# Fitting an antibody to an Acetobacter S4 domain protein

The surface this antibody covers is mostly helical, with a nonpolar, proline-rich patch beside a polar stretch studded with arginines. It belongs to an RNA-binding S4 domain-containing protein from Acetobacter.

Target sequence: MNHNQSSTPKPSPCQPESFRASFALFSLIPIYAPQFCRTNGEARRLVRGGALEVNGKPAICENMPVSVGDTVVVCPRSKTRRFVFTVSDPSQDANRGI

The binder is an antibody Fv with a heavy chain (HC) and a light chain (LC), each numbered sequentially as shown.

Starting design: VH: QVQLVQSGAEVKKPGSSVKVSCKVSGGTFRYNEFNWVRQAPGQGLEWMGRIIVLFGTTNYAQKFQGRVTITADESTSTAYMELSSLRSEDTAVYYCARVHLLVQSFIWGQGTMVTVSS VL: DIQMTQSPSSLSASVGDRVTITCQASQDIDNYLNWYQHKPGKAPNLLISDATTLQTGVPSRFSGSGSGTHFTFTISSLQPEDIATYYCQHYDDDRPWTFGQGTKLEIK

Here is the predicted structure of the unmutated complex.
């Protein structure tokens, strides 16, 4: 992918917004769906393998931003493994590492 | 802001053990992954092991397997690294480093000097 | 385990010089590489994450590039306070952390 098509670099759709309650998609999977992944590395590979949807759209990269209230589907085309969760503020942390 | 504060310097005899603490201020403790890294005098940084608090999962470097134990205590927001059967080669500064599972931030403690001498 | 080969092991440069440090991974690690500055008596200081992402508060003279197996760290104009040892570090949530051997940077 050519990132230098203009006078300013185009933001990647995979970059989380710094001031909103959003999280990288891969980081949510061990928390909400530990039956699929127990490390963030496993989660990254699951996303790259095309096994995730967010709000009905295929996830295109591992760090796709996901906000509170978004719906995530794991294995959307599997009749036996399909799993749905809604992001409901996985952290009560007043300081999100800032 | 999130900070890691480690226990103070220690002087130990060969054959004994040391337990270094790493207290986290702020954040949701169970979302932390704690890694322990040491640096002996004149040497580079050496990873020892980690704990993923959410699952209690530990992994240790082969070199330290059988001598290192990493634990976490949510009630005190503190991670621990215990190294047993100390040798003079274990003289080093020991660091805790934290990766937050959600925000992927890396934060380091100030280091703990452990000196092993007769 | 991933091996990180860092070069040079030491270098000496003048204030204002462009400094380049390289790191090679033994296998493809995508962009899972950090750069640290480490000064005696201090904790390692993360400068760049994910090969290219400058950390908050880090001066813009520091930069990183590369992906896969070859990575470059650059100081565009060396300052006296940049005297330190610099490390690359592979971070993968599944694998042990591995560090390059370090590059000791001195000012002439």
């Amino acid at each position: 992918m050519n990132h230098n098509q203009s006078s300013t670099p185009k933001p990647s759709p995979c970059q989380p917004e710094s001031f909103r309650a959003s999280f990288a998609l891969f980081s949510l999977i061990p928390i909400y769906a530990p039956q699929f992944c127990r490390t963030n590395g496993e989660a990254r590979r699951l996303v790259r393998g095309g096994a995730l949807e967010v709000n009905g759209k295929p996830a295109i990269c591992e760090n796709m931003p996901v906000s509170v209230g978004d719906t995530v589907v794991v294995c959307p085309r599997s009749k036996t493994r399909r799993f749905v969760f809604t992001v409901s503020d996985p952290s009560q942390d007043a300081n999100r590492g800032i | 802001q999130v900070q890691l504060v480690q226990s103070g310097a220690e002087v130990k005899k060969p054959g004994s053990s040391v337990k270094v603490s790493c207290k986290v201020s702020g954040g949701t403790f169970r979302y932390n992954e704690f890694n322990w890294v040491r640096q002996a005098p004149g040497q580079g940084l050496e990873w020892m092991g980690r704990i993923i608090v959410l699952f209690g999962t530990t992994n240790y470097a082969q070199k330290f397997q059988g001598r290192v134990t990493i634990t976490a205590d949510e009630s005190t927001s503190t991670a621990y690294m215990e190294l047993s059967s100390l040798r003079s080669e274990d003289t080093a500064v020991y660091y805790c480093a934290r990766v937050h599972l959600l925000v992927q931030s890396f934060i380091w403690g100030q280091g703990t000097m452990v000196t092993v001498s007769s | 385990d991933i091996q990180m080969t860092q070069s040079p092991s030491s270098l000496s440069a003048s204030v204002g010089d462009r400094v380049t440090i390289t790191c090679q991974a033994s296998q493809d690690i995508d962009n899972y590489l950090n750069w640290y500055q480490h000064k005696p008596g201090k904790a390692p200081n993360l400068l760049i994450s994910d090969a290219t992402t400058l950390q908050t508060g880090v001066p813009s003279r520091f930069s990183g590039s590369g992906s896969g197996t070859h990575f470059t760290f650059t100081i565009s104009s060396l300052q006296p306070e940049d005297i330190a040892t610099y490390y690359c570090q592979h971070y993968d949530d599944d694998r042990p952390w591995t560090f390059g051997q370090g590059t000791k940077l001195e000012i002439k």

At the start, HC Tyr31, Leu54, Phe55 and Leu102 cover the patch formed by target Pro30, Ile31, Pro34 and Pro90. LC Asp30 and Asp94 form salt bridges with target Arg48 and Arg45, respectively, and LC Tyr32 lies against target Arg44.

Every structure and binding outcome here comes from prediction, with nothing measured. Each mutant is made from the best design so far and compared with it.

## 1. HC V103A

If we swap in HC V103A, does the binder hold onto the target any differently?

Prediction: Not really; it holds about as before. Neither valine nor alanine at this CDR-H3 position makes steady contact with the target, which may explain the tolerance. The pose shifts and HC Thr28 meets target Ala94, without evident benefit. Valine stays.

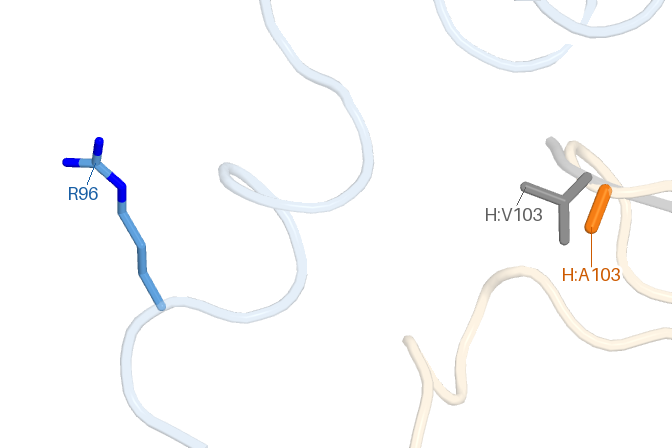
HC V103A with target Arg96, showing the old side chain in gray, the new one in orange and the target in blue. The close-ups each come from a single predicted structure, whose polar contacts are dashed; the text follows the consensus of the predictions, so the two can differ.

## 2. HC Y31V/F55D

How does binding shift, if at all, with HC Y31V/F55D?

Prediction: It shifts sharply downward. HC Tyr31 in CDR-H1 normally rests on target Ile31, Pro90 and Ser91, and HC Phe55 in CDR-H2 on target Pro30, Pro34 and Arg38. The mutant cannot be placed reliably, so its contacts are unknown. Losing two rings and bringing a charge to a nonpolar patch is plausibly costly, but neither replacement can be singled out. Both are dropped.

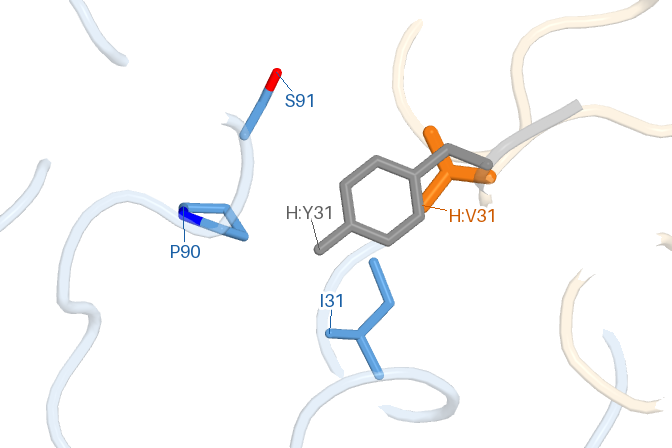
HC Y31V, laid onto the earlier design's pose, with target Ile31, Pro90 and Ser91.

## 3. HC I52Q/S105T

Would HC I52Q/S105T be considered an affinity-maturing change?

Prediction: Yes, it matures the modelled affinity. In CDR-H2, HC Ile52 only grazes target Arg38 and Thr39, whereas glutamine hydrogen-bonds to the Arg38 backbone. In CDR-H3, HC Ser105 has no steady partner, whereas threonine bonds to the backbone of target Ile98. Either bond could help, as could the accompanying shift in pose. Both replacements are carried forward.

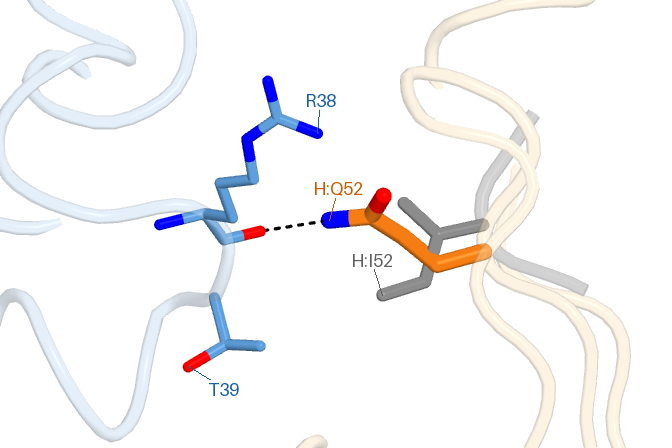
HC I52Q with target Arg38 and Thr39.

## 4. HC L101Q

Would HC L101Q tighten or loosen the grip on the target?

Prediction: Tighten it. This CDR-H3 residue keeps its backbone hydrogen bond to target Asn40, but as the pose shifts, both it and HC Leu102 lose their packing against target Ile31. The contacts do not explain the gain. Glutamine is carried forward.

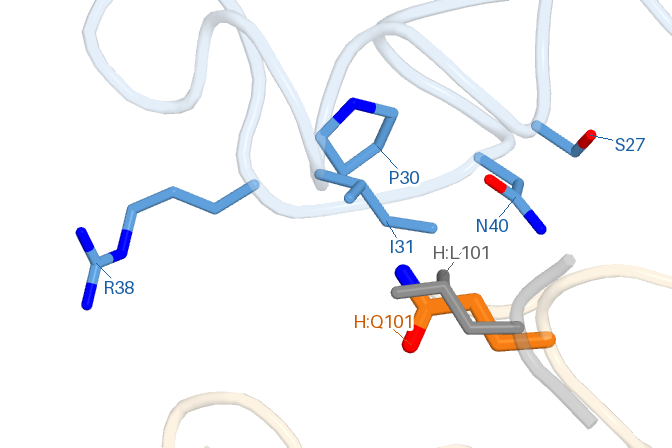
HC L101Q with target Ser27, Pro30, Ile31, Arg38 and Asn40.

## 5. HC T28R

How is binding affected by HC T28R?

Prediction: It isn't, really. HC Thr28 in CDR-H1 brushes target Asp93, Gly97 and Ile98. Arginine hydrogen-bonds to target Asp93 through its own backbone, so the added charge finds no salt bridge. Some packing is gained elsewhere and a hydrogen bond is lost. Threonine stays.

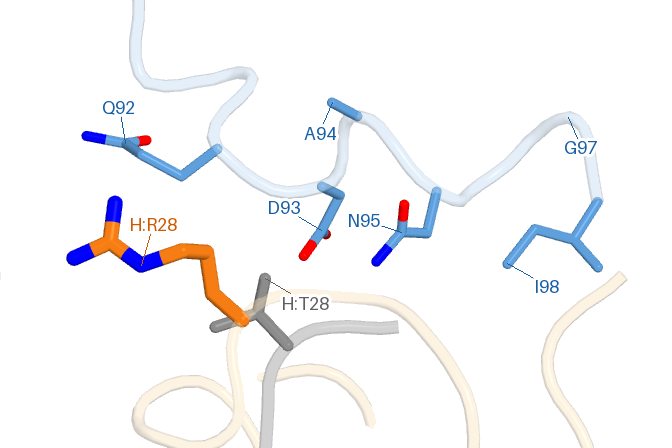
HC T28R with target Asp93, Ala94, Gly97 and Ile98.

## 6. HC L102A

With HC L102A swapped in, does the binder hold on any differently?

Prediction: Yes, it loses much of its hold. HC Leu102 in CDR-H3 nestles against target Phe23, Ser27 and Pro90. Alanine keeps the backbone hydrogen bond to target Ser27 but none of that packing, which suggests that this spot needs nonpolar bulk. Leucine stays.

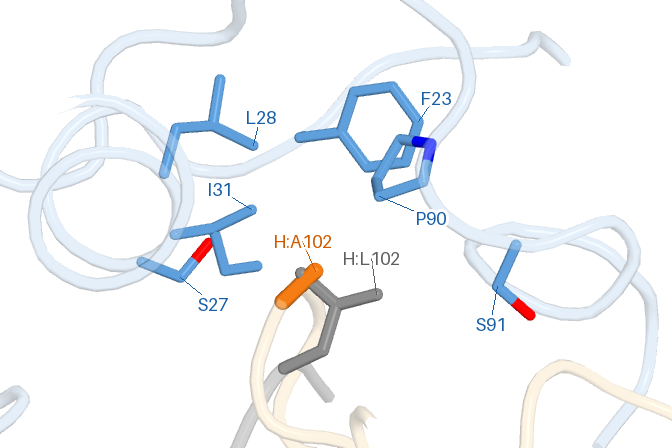
HC L102A with target Phe23, Ser27, Ile31 and Pro90.

## 7. LC D92S/D93E

Which way does binding shift, if at all, with LC D92S/D93E?

Prediction: It doesn't shift appreciably. In CDR-L3, serine gives up the salt bridges from LC Asp92 to target Arg44 and Arg45. Next door, the longer LC Glu93 reaches target Arg44 with a bridge of its own while staying against target Asn40 and Gly41. One acid may be covering for the other. Neither replacement is kept.

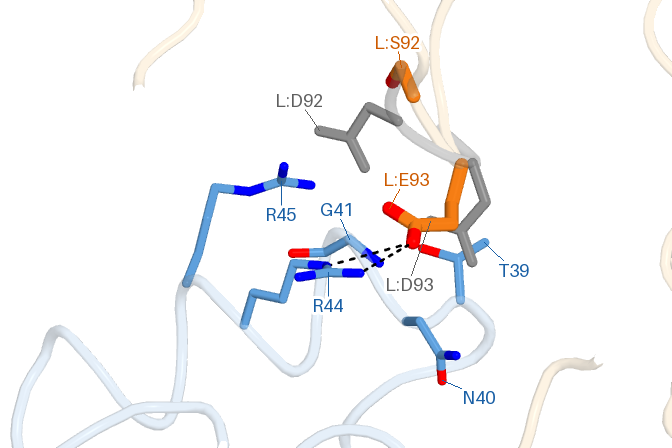
LC D92S/D93E with target Thr39, Asn40, Gly41, Arg44 and Arg45.

## 8. HC Q101L/LC Y32Q

Would HC Q101L/LC Y32Q count as affinity-maturing?

Prediction: No, the expected affinity stays flat. The restored HC Leu101 regains contact with target Ile31. In CDR-L1, LC Gln32 leans on target Arg44 as tyrosine does, but lacks the hydrogen bond to target Glu62. Leucine alone fares worse than glutamine at HC 101, and the contacts do not show why this pair comes out level. Neither replacement is kept.

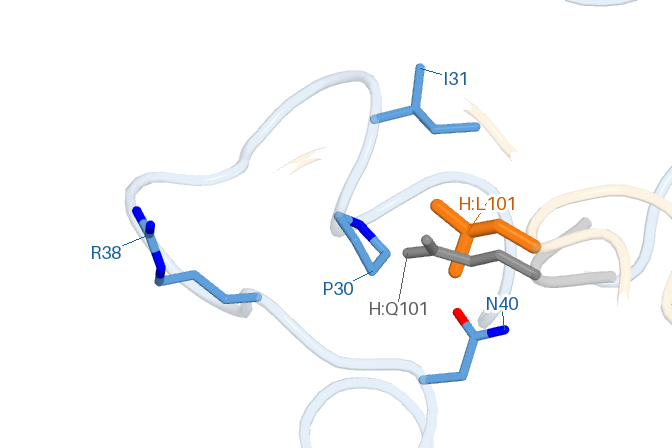
HC Q101L with target Pro30, Ile31, Arg38 and Asn40.

## 9. LC D93G

Would LC D93G tighten or loosen the grip?

Prediction: Tighten it. LC Asp93 touches target Thr39 and Asn40 and bonds to the backbone of target Asn40 and Gly41. Glycine makes only a backbone-to-backbone hydrogen bond with Gly41. In the shifted pose, however, LC Tyr32 gains a bond to target Arg48 and packing against target Glu62, while LC Asp30 no longer sits near that glutamate's like charge. Removing the side chain may let the light chain settle more comfortably. Glycine is carried forward.

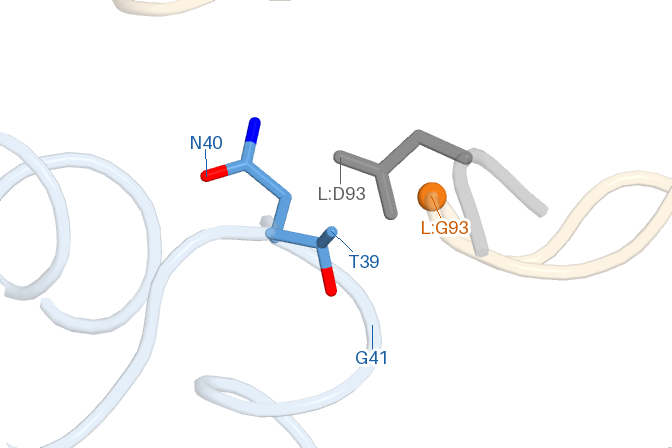
LC D93G with target Thr39, Asn40 and Gly41.

## 10. HC G26P/LC G93L

How is binding affected by HC G26P/LC G93L?

Prediction: Very negatively. HC position 26 in CDR-H1 has no steady target contact either way. LC Leu93 presses against target Phe26, Asn40 and Arg44, but the backbone bond to target Gly41 disappears, as do the links from LC Asp92 to target Arg44 and Arg45. HC Tyr31 also loses its bond to target Pro90. Leucine may crowd the polar contacts, or proline may distort its loop; this mutant cannot separate the two. Both are dropped.

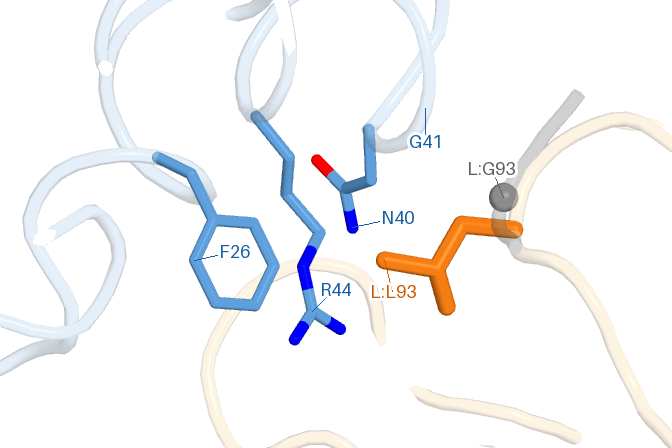
LC G93L with target Phe26, Asn40, Gly41 and Arg44.

## 11. LC Y32S

If we swap in LC Y32S, does the binder's hold change?

Prediction: Yes, it holds less well. LC Tyr32 lies against target Arg44 and Glu62 and hydrogen-bonds to target Arg48 and Glu62. Serine scarcely reaches the two arginines. Length probably matters, since glutamine, tolerated in mutant 8, still rests on target Arg44. Tyrosine stays.

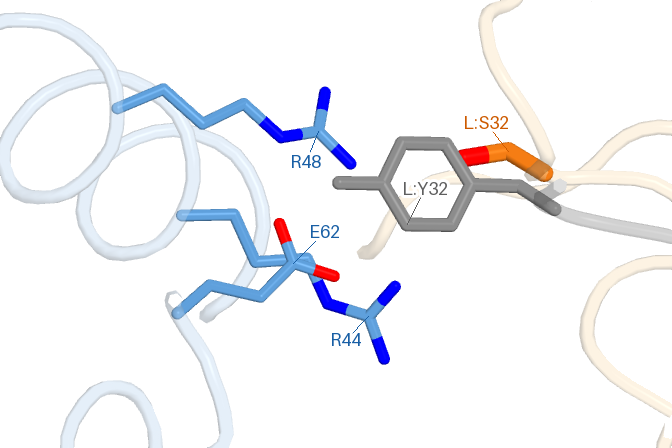
LC Y32S with target Arg44, Arg48 and Glu62.

## 12. HC F55W

How does binding shift, if at all, with HC F55W?

Prediction: It stays about level. Like phenylalanine, tryptophan covers target Pro34 and Arg38, but it trades packing against target Pro30 for a hydrogen bond to that residue's backbone. Either flat ring seems to suit this proline-rich surface. Phenylalanine stays.

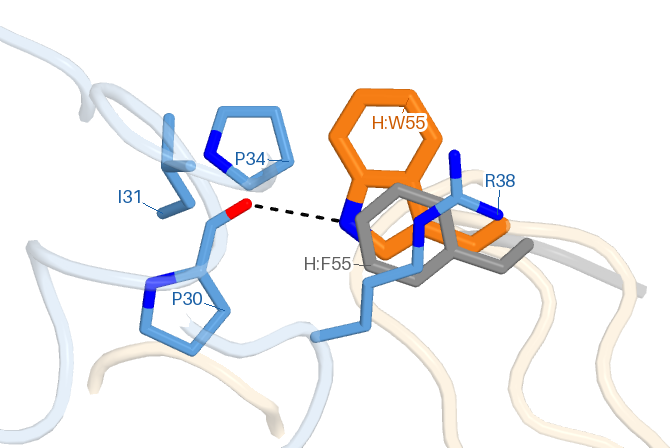
HC F55W with target Pro30, Ile31, Pro34 and Arg38.

## 13. LC D92K

Would LC D92K be an affinity-maturing replacement?

Prediction: No, it severely erodes the computed affinity. LC Asp92 forms a salt bridge with target Arg45 and bonds through its backbone to target Arg44. No trustworthy pose emerges for the mutant, but repulsion between lysine and these arginines is a likely cause. That fits the tolerance of neutral serine, with an acid beside it, in mutant 7. Aspartate stays.

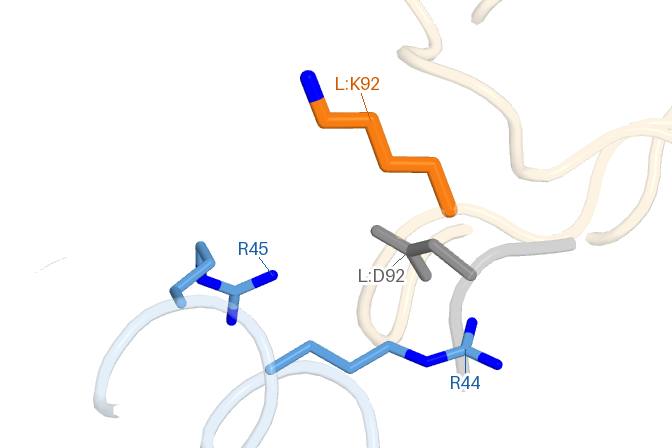
LC D92K, laid onto the earlier design's pose, with target Arg44 and Arg45.

## 14. LC D30E

Would LC D30E tighten or loosen the grip on the target?

Prediction: Neither, likely. Both acids at this CDR-L1 position form a salt bridge with target Arg48, although glutamate loses the packing against it. Keeping the charge pair appears to be enough. Aspartate stays.

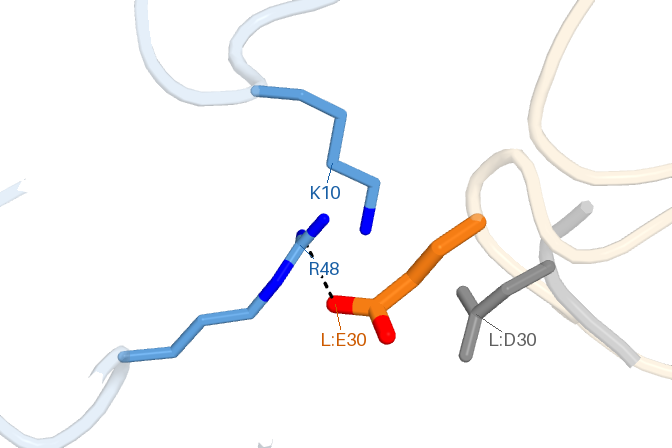
LC D30E with target Lys10 and Arg48.

## 15. HC Y31L

How is binding affected by HC Y31L?

Prediction: Positively. HC Tyr31 sits on target Ile31 and Pro90 and bonds to the Pro90 backbone. Leucine gives up Pro90 and fits against target Ile31, Ser91 and Ala94, while in the shifted pose HC Arg30 bonds to the Ala94 backbone. A more compact nonpolar side chain may seat CDR-H1 better. Leucine is carried forward.

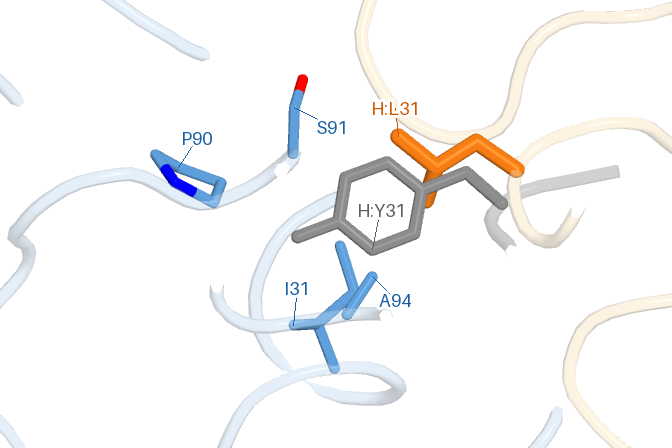
HC Y31L with target Ile31, Pro90, Ser91 and Ala94.

## 16. LC D94E

If we swap in LC D94E, does the binder hold on any differently?

Prediction: Not really; much the same as before. Glutamate at this CDR-L3 position keeps the salt bridge to target Arg45 and the contact with target Thr39. It also comes near the like charge of target Glu42, and LC Asp92 loses its own bridge to Arg45, with no evident net cost. Aspartate stays.

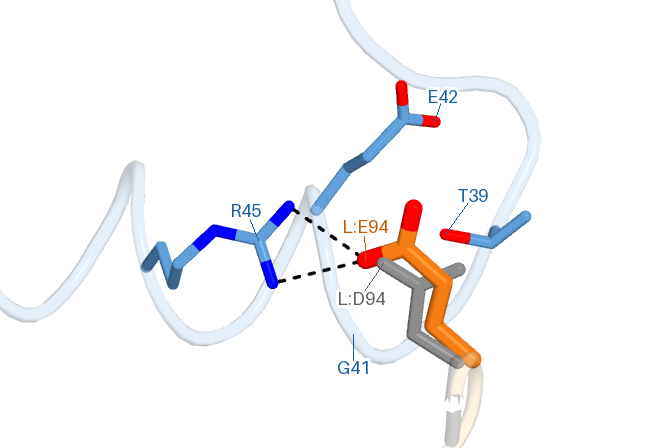
LC D94E with target Thr39, Gly41, Glu42 and Arg45.

## The resulting design

The best design overall is mutant 15, which combines HC Y31L/I52Q/L101Q/S105T with LC D93G. It is predicted to bind far better than the starting design, and its interface is modelled with confidence.

Final sequence: VH: QVQLVQSGAEVKKPGSSVKVSCKVSGGTFRLNEFNWVRQAPGQGLEWMGRIQVLFGTTNYAQKFQGRVTITADESTSTAYMELSSLRSEDTAVYYCARVHQLVQTFIWGQGTMVTVSS VL: DIQMTQSPSSLSASVGDRVTITCQASQDIDNYLNWYQHKPGKAPNLLISDATTLQTGVPSRFSGSGSGTHFTFTISSLQPEDIATYYCQHYDGDRPWTFGQGTKLEIK

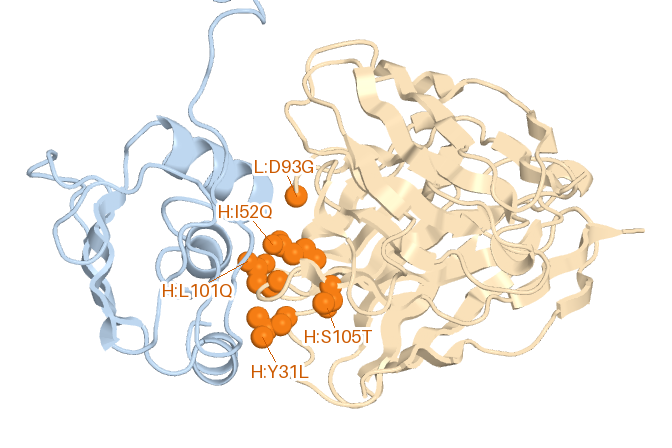
The whole final complex, with the target in pale blue, the binder in pale orange and the side chains that differ from the start as orange spheres.

## What does this target want from a binder?

On the heavy chain, the predictions favor nonpolar cover: Leu102 against target Phe23, Ser27, Ile31 and Pro90, leucine over tyrosine at HC 31, and an aromatic ring at HC 55. They also favor glutamine at HC 101, which in the final model bonds to target Asn40 and the backbone of target Ser27. HC Gln52 and Thr105 are supported only as a pair.

On the light chain, they favor acids facing target Arg45 and Arg48, with aspartate at LC 92 and either acid at LC 30 and 94. LC 32 appears to need a side chain long enough to rest on target Arg44, such as tyrosine. LC 93 does best as glycine, its backbone meeting that of target Gly41.

The predictions argue against trimming HC Leu102 or LC Tyr32 to a small residue, and against a positive charge at LC 92. They also disfavor the combinations HC Y31V/F55D and HC G26P/LC G93L.